User: My target is PTS sugar transporter subunit IIA from Gammaproteobacteria. How does this 71-residue minibinder sit on it?

Target: MREILISESAWEEMTCLFAPSLVARFPAQDELIVITDIFAGSVNNEFVRFLSRPHFHLLSGLNLPLIIDLLISAAEDDTEKLITEALTNAKESIQYCNQTIASAMTMDKDF

Starting binder: QKRSRAILIILRYKDENGEEYDELVIAIKNGRIIAYDAKTGDPIEVDEEDVDSLPMPPYLANAIKRVLKLQ

Predicted structure:
């Protein structure tokens, strides 16, 4: 009894925030969008096994435009469309300005 | 039937020795924001006065405040 209790206590002190525990907190029929900060990072890899699950969506990497689009655009009923549009906008917000500005100056010769 | 939609944001940090510390797990559903305690998994509902007390990057805190103001 004591040995079993000690082992069970150690397990009970582990974090409850691994992927199966987190996913289980949301109804399977509801849309779930998971956003992690790094592609192929340890957190992202915990969720990859759920990619075959319906209504589950995994995004890796985030910036302010992505988060705002996803949080504010709750009226869009099509989750895949929401994600696709939000990702497009988020990627376009990342610029190497030296190159972007140089290209714009080449197109506008009338300065 | 309309389905509910939840957004789960997970940030996990490592120190310079590769040891993980201070992970942030936030769920947003139906205009409500819930942070999860990293050790216990206990949910804590977040409102505008609580946002600045959470260990999150400024850009995420600003996005959350923007969402709460639009409610």
């Amino acid at each position: 009894m004591r040995e079993i209790l000690i082992s069970e206590s150690a397990w009970e002190e582990m974090t409850c925030l691994f992927a199966p525990s987190l996913v289980a907190r949301f109804p399977a029929q509801d849309e779930l969008i998971v956003i992690t900060d790094i592609f192929a990072g340890s957190v992202n890899n915990e969720f990859v096994r759920f990619l075959s699950r319906p209504h589950f969506h995994l995004l890796s990497g985030l910036n302010l435009p992505l988060i705002i689009d996803l949080l504010i655009s709750a009226a869009e009923d099509d989750t895949e469309k929401l994600i696709t549009e939000a990702l497009t906008n988020a990627k376009e917000s990342i610029q190497y300005c030296n190159q972007t500005i140089a290209s714009a100056m080449t197109m506008d010769k009338d300065f | 039937q309309k389905r509910s939609r939840a957004i789960l944001i997970i940030l996990r940090y490592k120190d310079e020795n590769g040891e993980e510390y201070d992970e942030l797990v936030i769920a947003i559903k139906n205009g409500r924001i819930i942070a999860y305690d990293a050790k216990t998994g206990d949910p804590i509902e977040v409102d505008e006065e609580d946002v600045d007390s959470l260990p999150m990057p400024p850009y995420l805190a600003n996005a959350i405040k923007r969402v709460l103001k639009l409610q």

Advisor: All structures and outcomes here are computed, not measured. The binder's first strand pairs with the target's strand at Glu31, Ile33 and Ile35. Its side chains reach target Leu22, Phe26 and Phe47 on one side and Leu70 and Leu71 on the other, while the binder's second helix rests against target Leu64, Ile67, Leu71 and Ile72. Each candidate mutates the incumbent, the best binder so far, and is compared with it.

User: Would you keep Asp37Glu + Leu70Phe or drop it?

Advisor: Drop it; predicted binding suffers. Binder position 37 stops grazing target Leu17, position 70 loses target Ile72, and the pose shifts. The rigid ring may fit poorly at this helix contact.

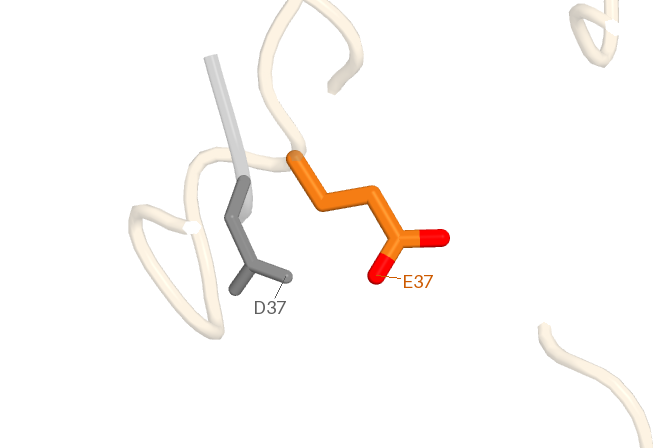
Asp37Glu, with no target residue near enough to draw; close-ups show old side chains gray, new ones orange and target residues blue. Only one of the repeated predictions is pictured each time, with dashes for its possible hydrogen bonds; the description keeps to bonds found in a majority of the models.

User: With Ala38Pro + Leu70Arg, would binding suffer?

Advisor: No, predicted binding improves, making this the incumbent. The binder's loop residue 38 stops brushing target Thr15 and Leu17, and residue 70 leaves target Ile72. Neither gains a steady contact, so the contacts don't explain the improvement.

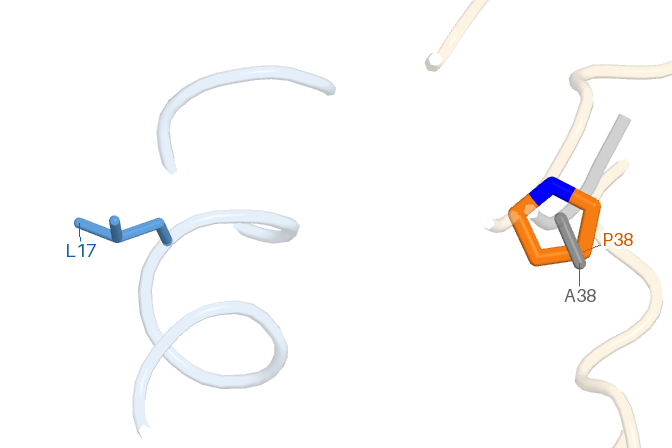
Ala38Pro beside target Leu17.

User: Does Val25Trp + Ile28Val make the association less stable?

Advisor: Yes, much less stable in the prediction. On the binder's third strand, Val28 keeps target Leu71, while Trp25 adds target Phe18, Ala19 and Phe47 to its Leu22 contact. The pose shifts, suggesting the large ring needs more room than it has.

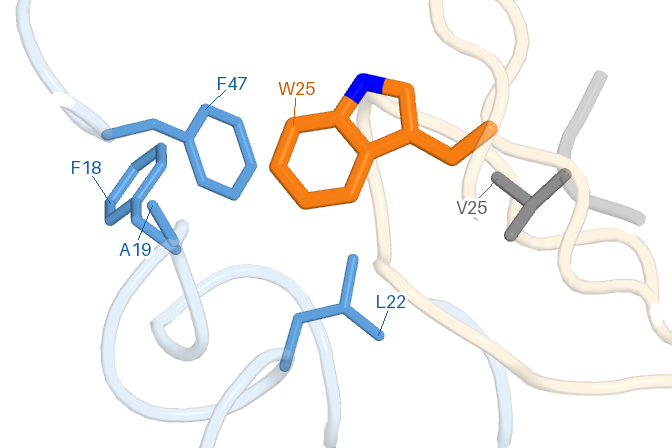
Val25Trp with target Phe18, Ala19, Leu22 and Phe47.

User: Should we expect Arg5His + Arg66Val to improve the binder?

Advisor: No, expect a decline. Binder His5 retains a hydrogen bond to target Thr79, but trades arginine's bonds to the Glu76 and Asp77 backbone for one to Ala74, and loses Ile33 and Leu82. Binder position 66 loses target Ile72. Both replacements probably lack reach.

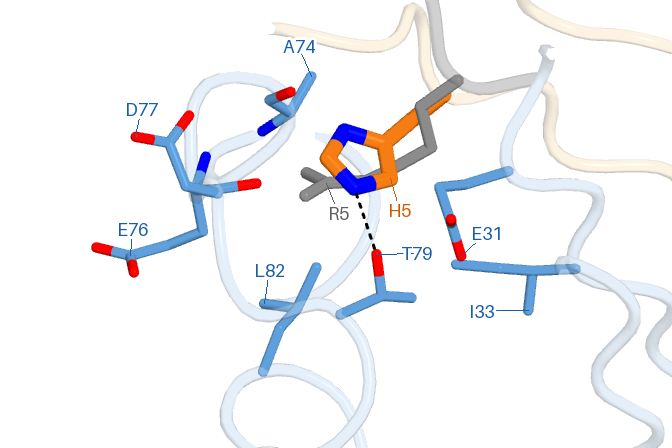
Arg5His with target Ala74, Glu76, Asp77 and Thr79.

User: With Ile9Val + Tyr59His, is the complex more or less stable?

Advisor: Far less stable, as modelled. Binder strand residue 9 moves from target Ile35 to Ile67, and helix residue 59 keeps target Leu64 but loses Asn63. Binder Ile10 also loses its backbone bond to target Asp37, so the smaller side chains may loosen the strand pairing.

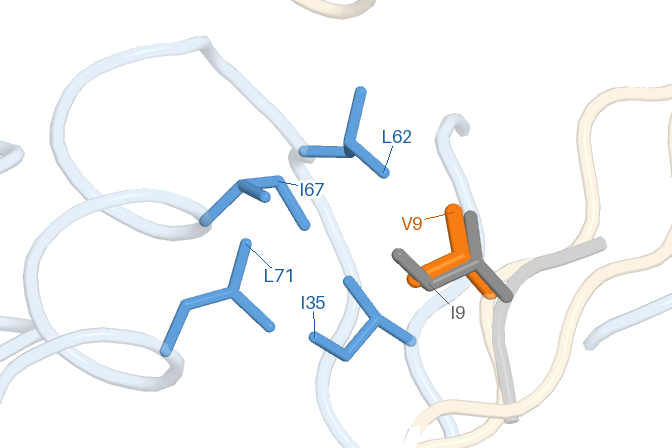
Ile9Val among target Ile35, Leu62, Ile67 and Leu71.

User: Would Glu23Leu + Val67Leu strengthen the grip?

Advisor: No, predicted binding stays roughly level, and the incumbent stands. Binder loop position 23 has no steady contact either way. Binder Leu67 only skims target Leu71 and Ile72, where valine rested against Leu71, so the added hydrophobic surface seems unused.

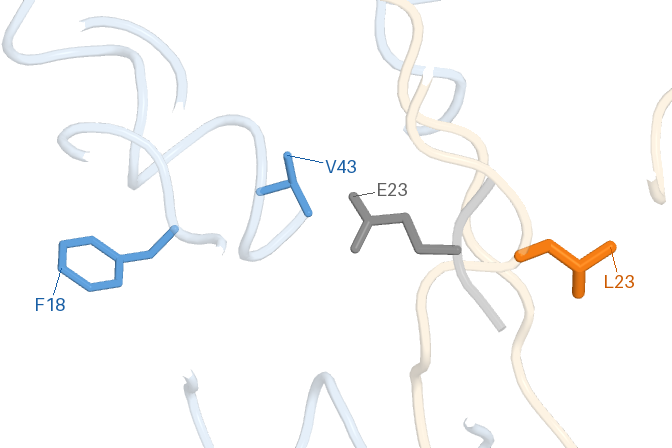
Glu23Leu near target Phe18 and Val43.

User: Keep or drop Lys2Pro + Ile34Thr + Val67Ala?

Advisor: Drop it; computed binding weakens. Binder position 2 loses a faint touch on target Asp77, position 34 stays off the interface, and Ala67 still meets target Leu71. Hydrogen bonds from binder Arg5 to target Asp77 and binder Ile10 to target Asp37 disappear, with no mutation clearly responsible.

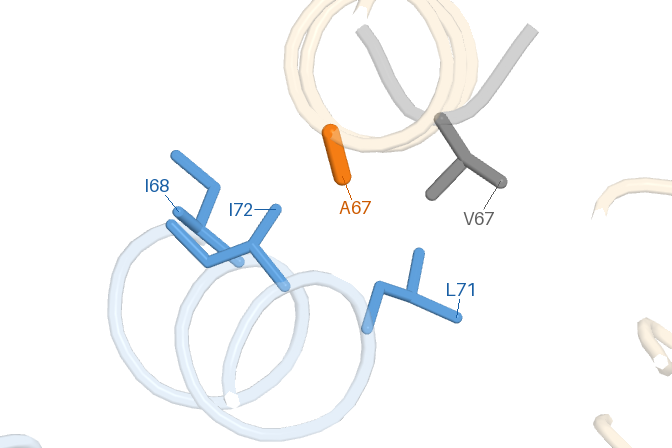
Val67Ala near target Ile68, Leu71 and Ile72, with the old binder laid onto the new pose.

User: Would binding suffer with Ile10His + Gly41Ile + Ile64Tyr?

Advisor: Yes, severely, by prediction. Binder His10 keeps its backbone bonds but exchanges target Phe47 for Thr36. Binder Ile41 adds bulk against target Phe18, Ser21 and Leu22, position 64 stops grazing target Leu71, and the pose shifts. A polar ring may suit the greasy patch around target Phe47 poorly.

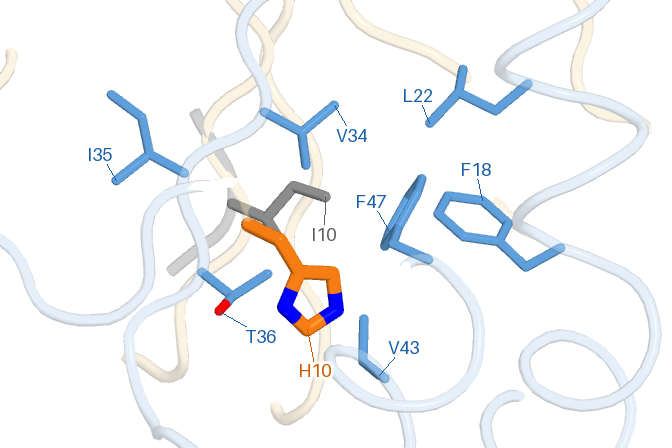
Ile10His with target Thr36, Val43 and Phe47.

User: Does Arg5Lys + Leu8Lys + Arg66Lys destabilize the association?

Advisor: Yes, the predicted loss is large. No reliable pose emerges, so new contacts are unknown. Binder Leu8 normally nestles against target Leu22 and Val34, where burying a charge is likely costly. Lysine might also fail to reproduce binder Arg5's hydrogen bonds or Arg66's contact with target Ile72.

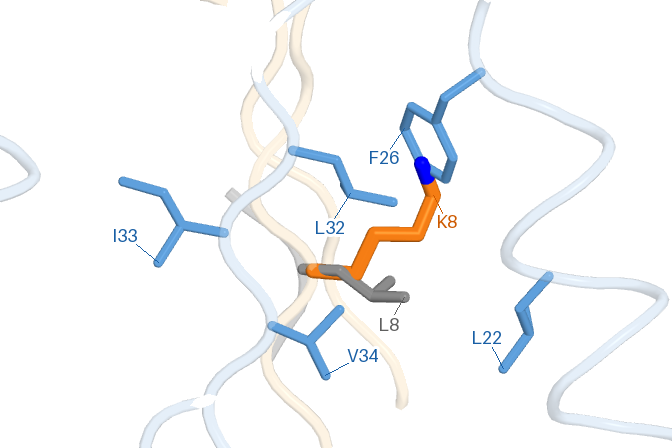
Leu8Lys laid onto the earlier pose, near target Leu22, Phe26 and Val34.

User: Should we expect improvement from Ile7Trp + Arg66Trp?

Advisor: No, expect no meaningful change; the incumbent stays. Binder Trp7 keeps target Ile33, Ile35, Leu70 and Leu71, and binder Trp66 keeps target Ile72. Both sites apparently accept large rings, though binder Arg5 and Val67 lose some packing.

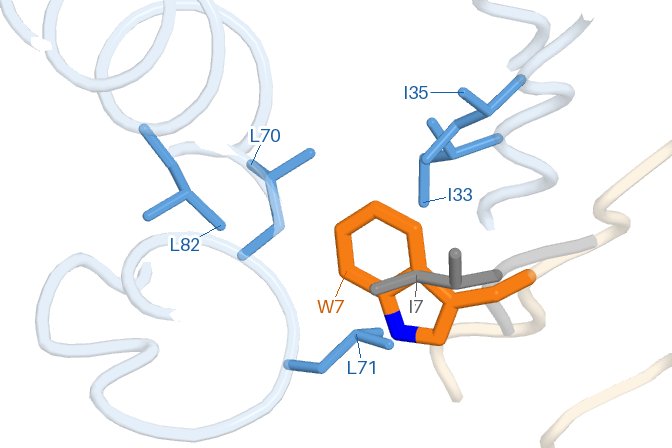
Ile7Trp against target Ile33, Ile35, Leu70 and Leu71.

User: Is the complex more or less stable with Arg5Ala + Val25Pro + Gly41Pro?

Advisor: Much less stable, as computed, and the pose moves. Binder Ala5 gains a backbone bond to target Ala74 but loses arginine's side-chain bonds. Binder Pro41 loses glycine's bond to target Arg25. Binder Pro25 adds target Phe18 beside Leu22, but prolines, lacking an amide hydrogen, may disrupt the binder's own sheet.

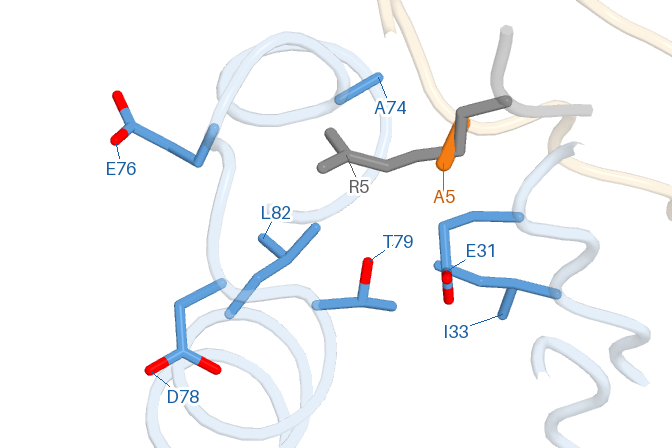
Arg5Ala with target Glu31, Ile33, Ala74 and Thr79.

User: Would Arg3His + Leu8Trp tighten the grip?

Advisor: No, the modelled grip weakens. Near the binder's tip, His3 gives up target Glu31 and His55 and only brushes Gln29 and Asp77. Binder Trp8 adds target Val23 and Leu32 to leucine's partners, but the pose shifts, perhaps from crowding.

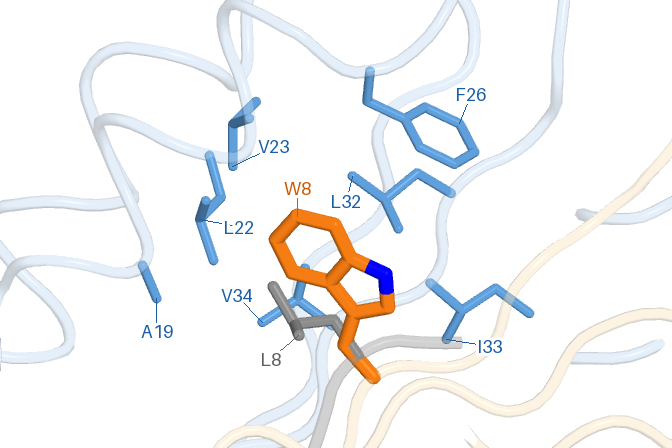
Leu8Trp among target Leu22, Val23, Leu32 and Val34.

User: Would you keep Ile10Arg + Leu60His?

Advisor: Drop it; predicted binding falls sharply. Binder Arg10 gains a salt bridge to target Glu46 and a bond to the Leu17 backbone, but loses its backbone pairing with Asp37. Binder His60 touches target Leu62 as well as Ile67. Both put polar groups on hydrophobic surfaces, which may outweigh the new bonds.

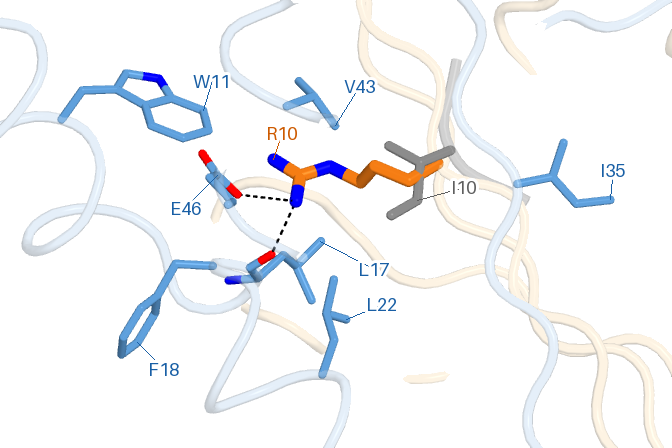
Ile10Arg with target Leu17, Leu22, Val43 and Glu46.

User: Would Ala6Ser + Leu8Tyr hurt binding?

Advisor: Yes, heavily in the prediction, with no trustworthy pose to inspect. Both mutations add hydroxyls to the binder's pairing strand, where Ala6 meets target Phe26 and Leu8 meets target Leu22 and Val34. This surface probably prefers compact, nonpolar partners.

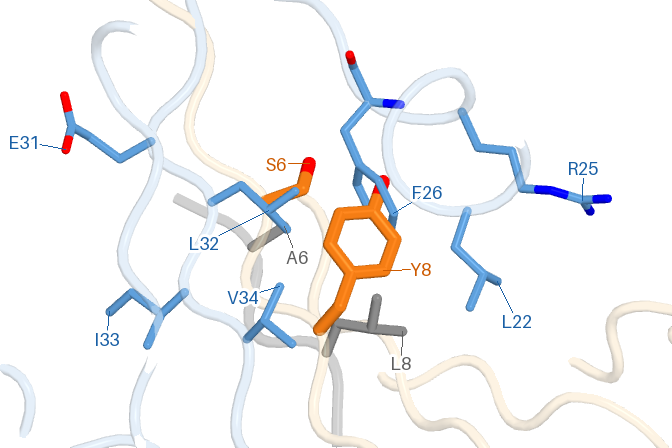
Leu8Tyr and Ala6Ser laid onto the earlier pose, near target Leu22, Phe26 and Val34.

User: Does Ile9Val + Val25Trp make the association less stable?

Advisor: Yes, computed stability drops steeply. Binder Val9 swaps target Ile35 for Leu62, and binder Trp25 again reaches past target Leu22 to Phe18 and Ala19. The pose shifts and binder Ile10 loses its bond to target Asp37. Both mutations appear in earlier poor candidates, but neither is tested alone.

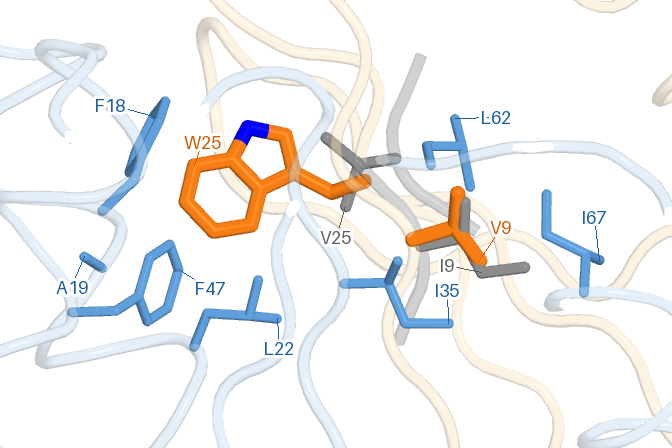
Val25Trp and Ile9Val with target Phe18, Leu22, Ile35 and Leu62.

User: Should we expect Lys2Pro + Arg3Pro + Ile26Tyr to improve the binder?

Advisor: Yes, improvement is expected, and this becomes the incumbent. Binder Pro3 keeps only packing against target Gln29, shedding arginine's hydrogen bond and its Glu31 and His55 contacts. Binder Pro2 and Tyr26 make no steady contact, but Ser4 gains a backbone bond to target Asp30. The prolines may stiffen the segment entering the strand, though credit can't be divided.

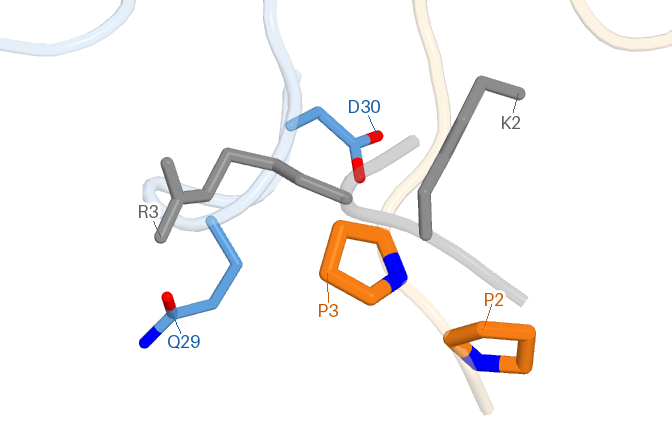
Arg3Pro and Lys2Pro near target Gln29 and Asp30, with the old binder laid onto the new pose.

User: Which design is best overall, and what does this target want?

Advisor: The best carries Lys2Pro + Arg3Pro + Ile26Tyr + Ala38Pro + Leu70Arg. Its predicted binding is far better than the start's, with a confidently modelled interface in which binder Arg70 now hydrogen-bonds to the target's Ile72 backbone.

Final binder: QPPSRAILIILRYKDENGEEYDELVYAIKNGRIIAYDPKTGDPIEVDEEDVDSLPMPPYLANAIKRVLKRQ

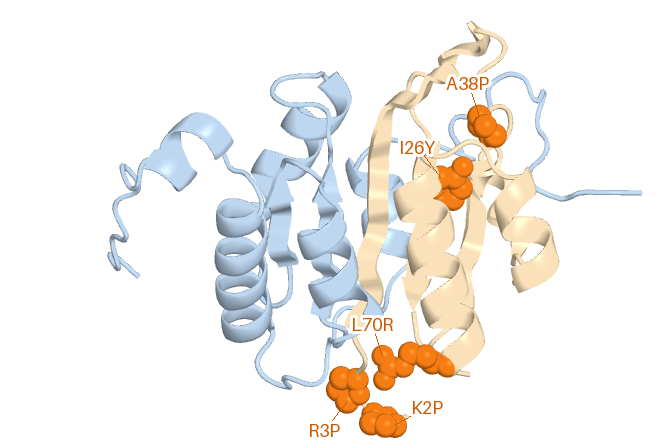
The final complex, target pale blue and binder pale orange, with side chains that differ from the start as orange spheres.

Mutations always come in groups, so single-position lessons are inferences. The predictions favor a binder strand, residues 4 to 12, paired with the target from Asp30 to Asp37. Binder position 5 favors arginine, reaching target Glu76, Asp77 and Thr79. Binder Ala6, Leu8, Ile10 and Val25 supply small or medium hydrophobic side chains for target Leu22, Phe26, Val34, Val43 and Phe47, with Gly41 bonding to target Arg25. Binder Ile7, Ile9, Tyr59, Leu60 and Val67 cover the opposite hydrophobic face, and positions 7 and 66 tolerate tryptophan.

Prolines appear welcome at the binder's tip and loop position 38. The predictions disfavor prolines at binder strand positions 25 and 41, polar groups at 6, 8, 10 and 60, large rings at 8 and 25, and shorter side chains at 5 and 9.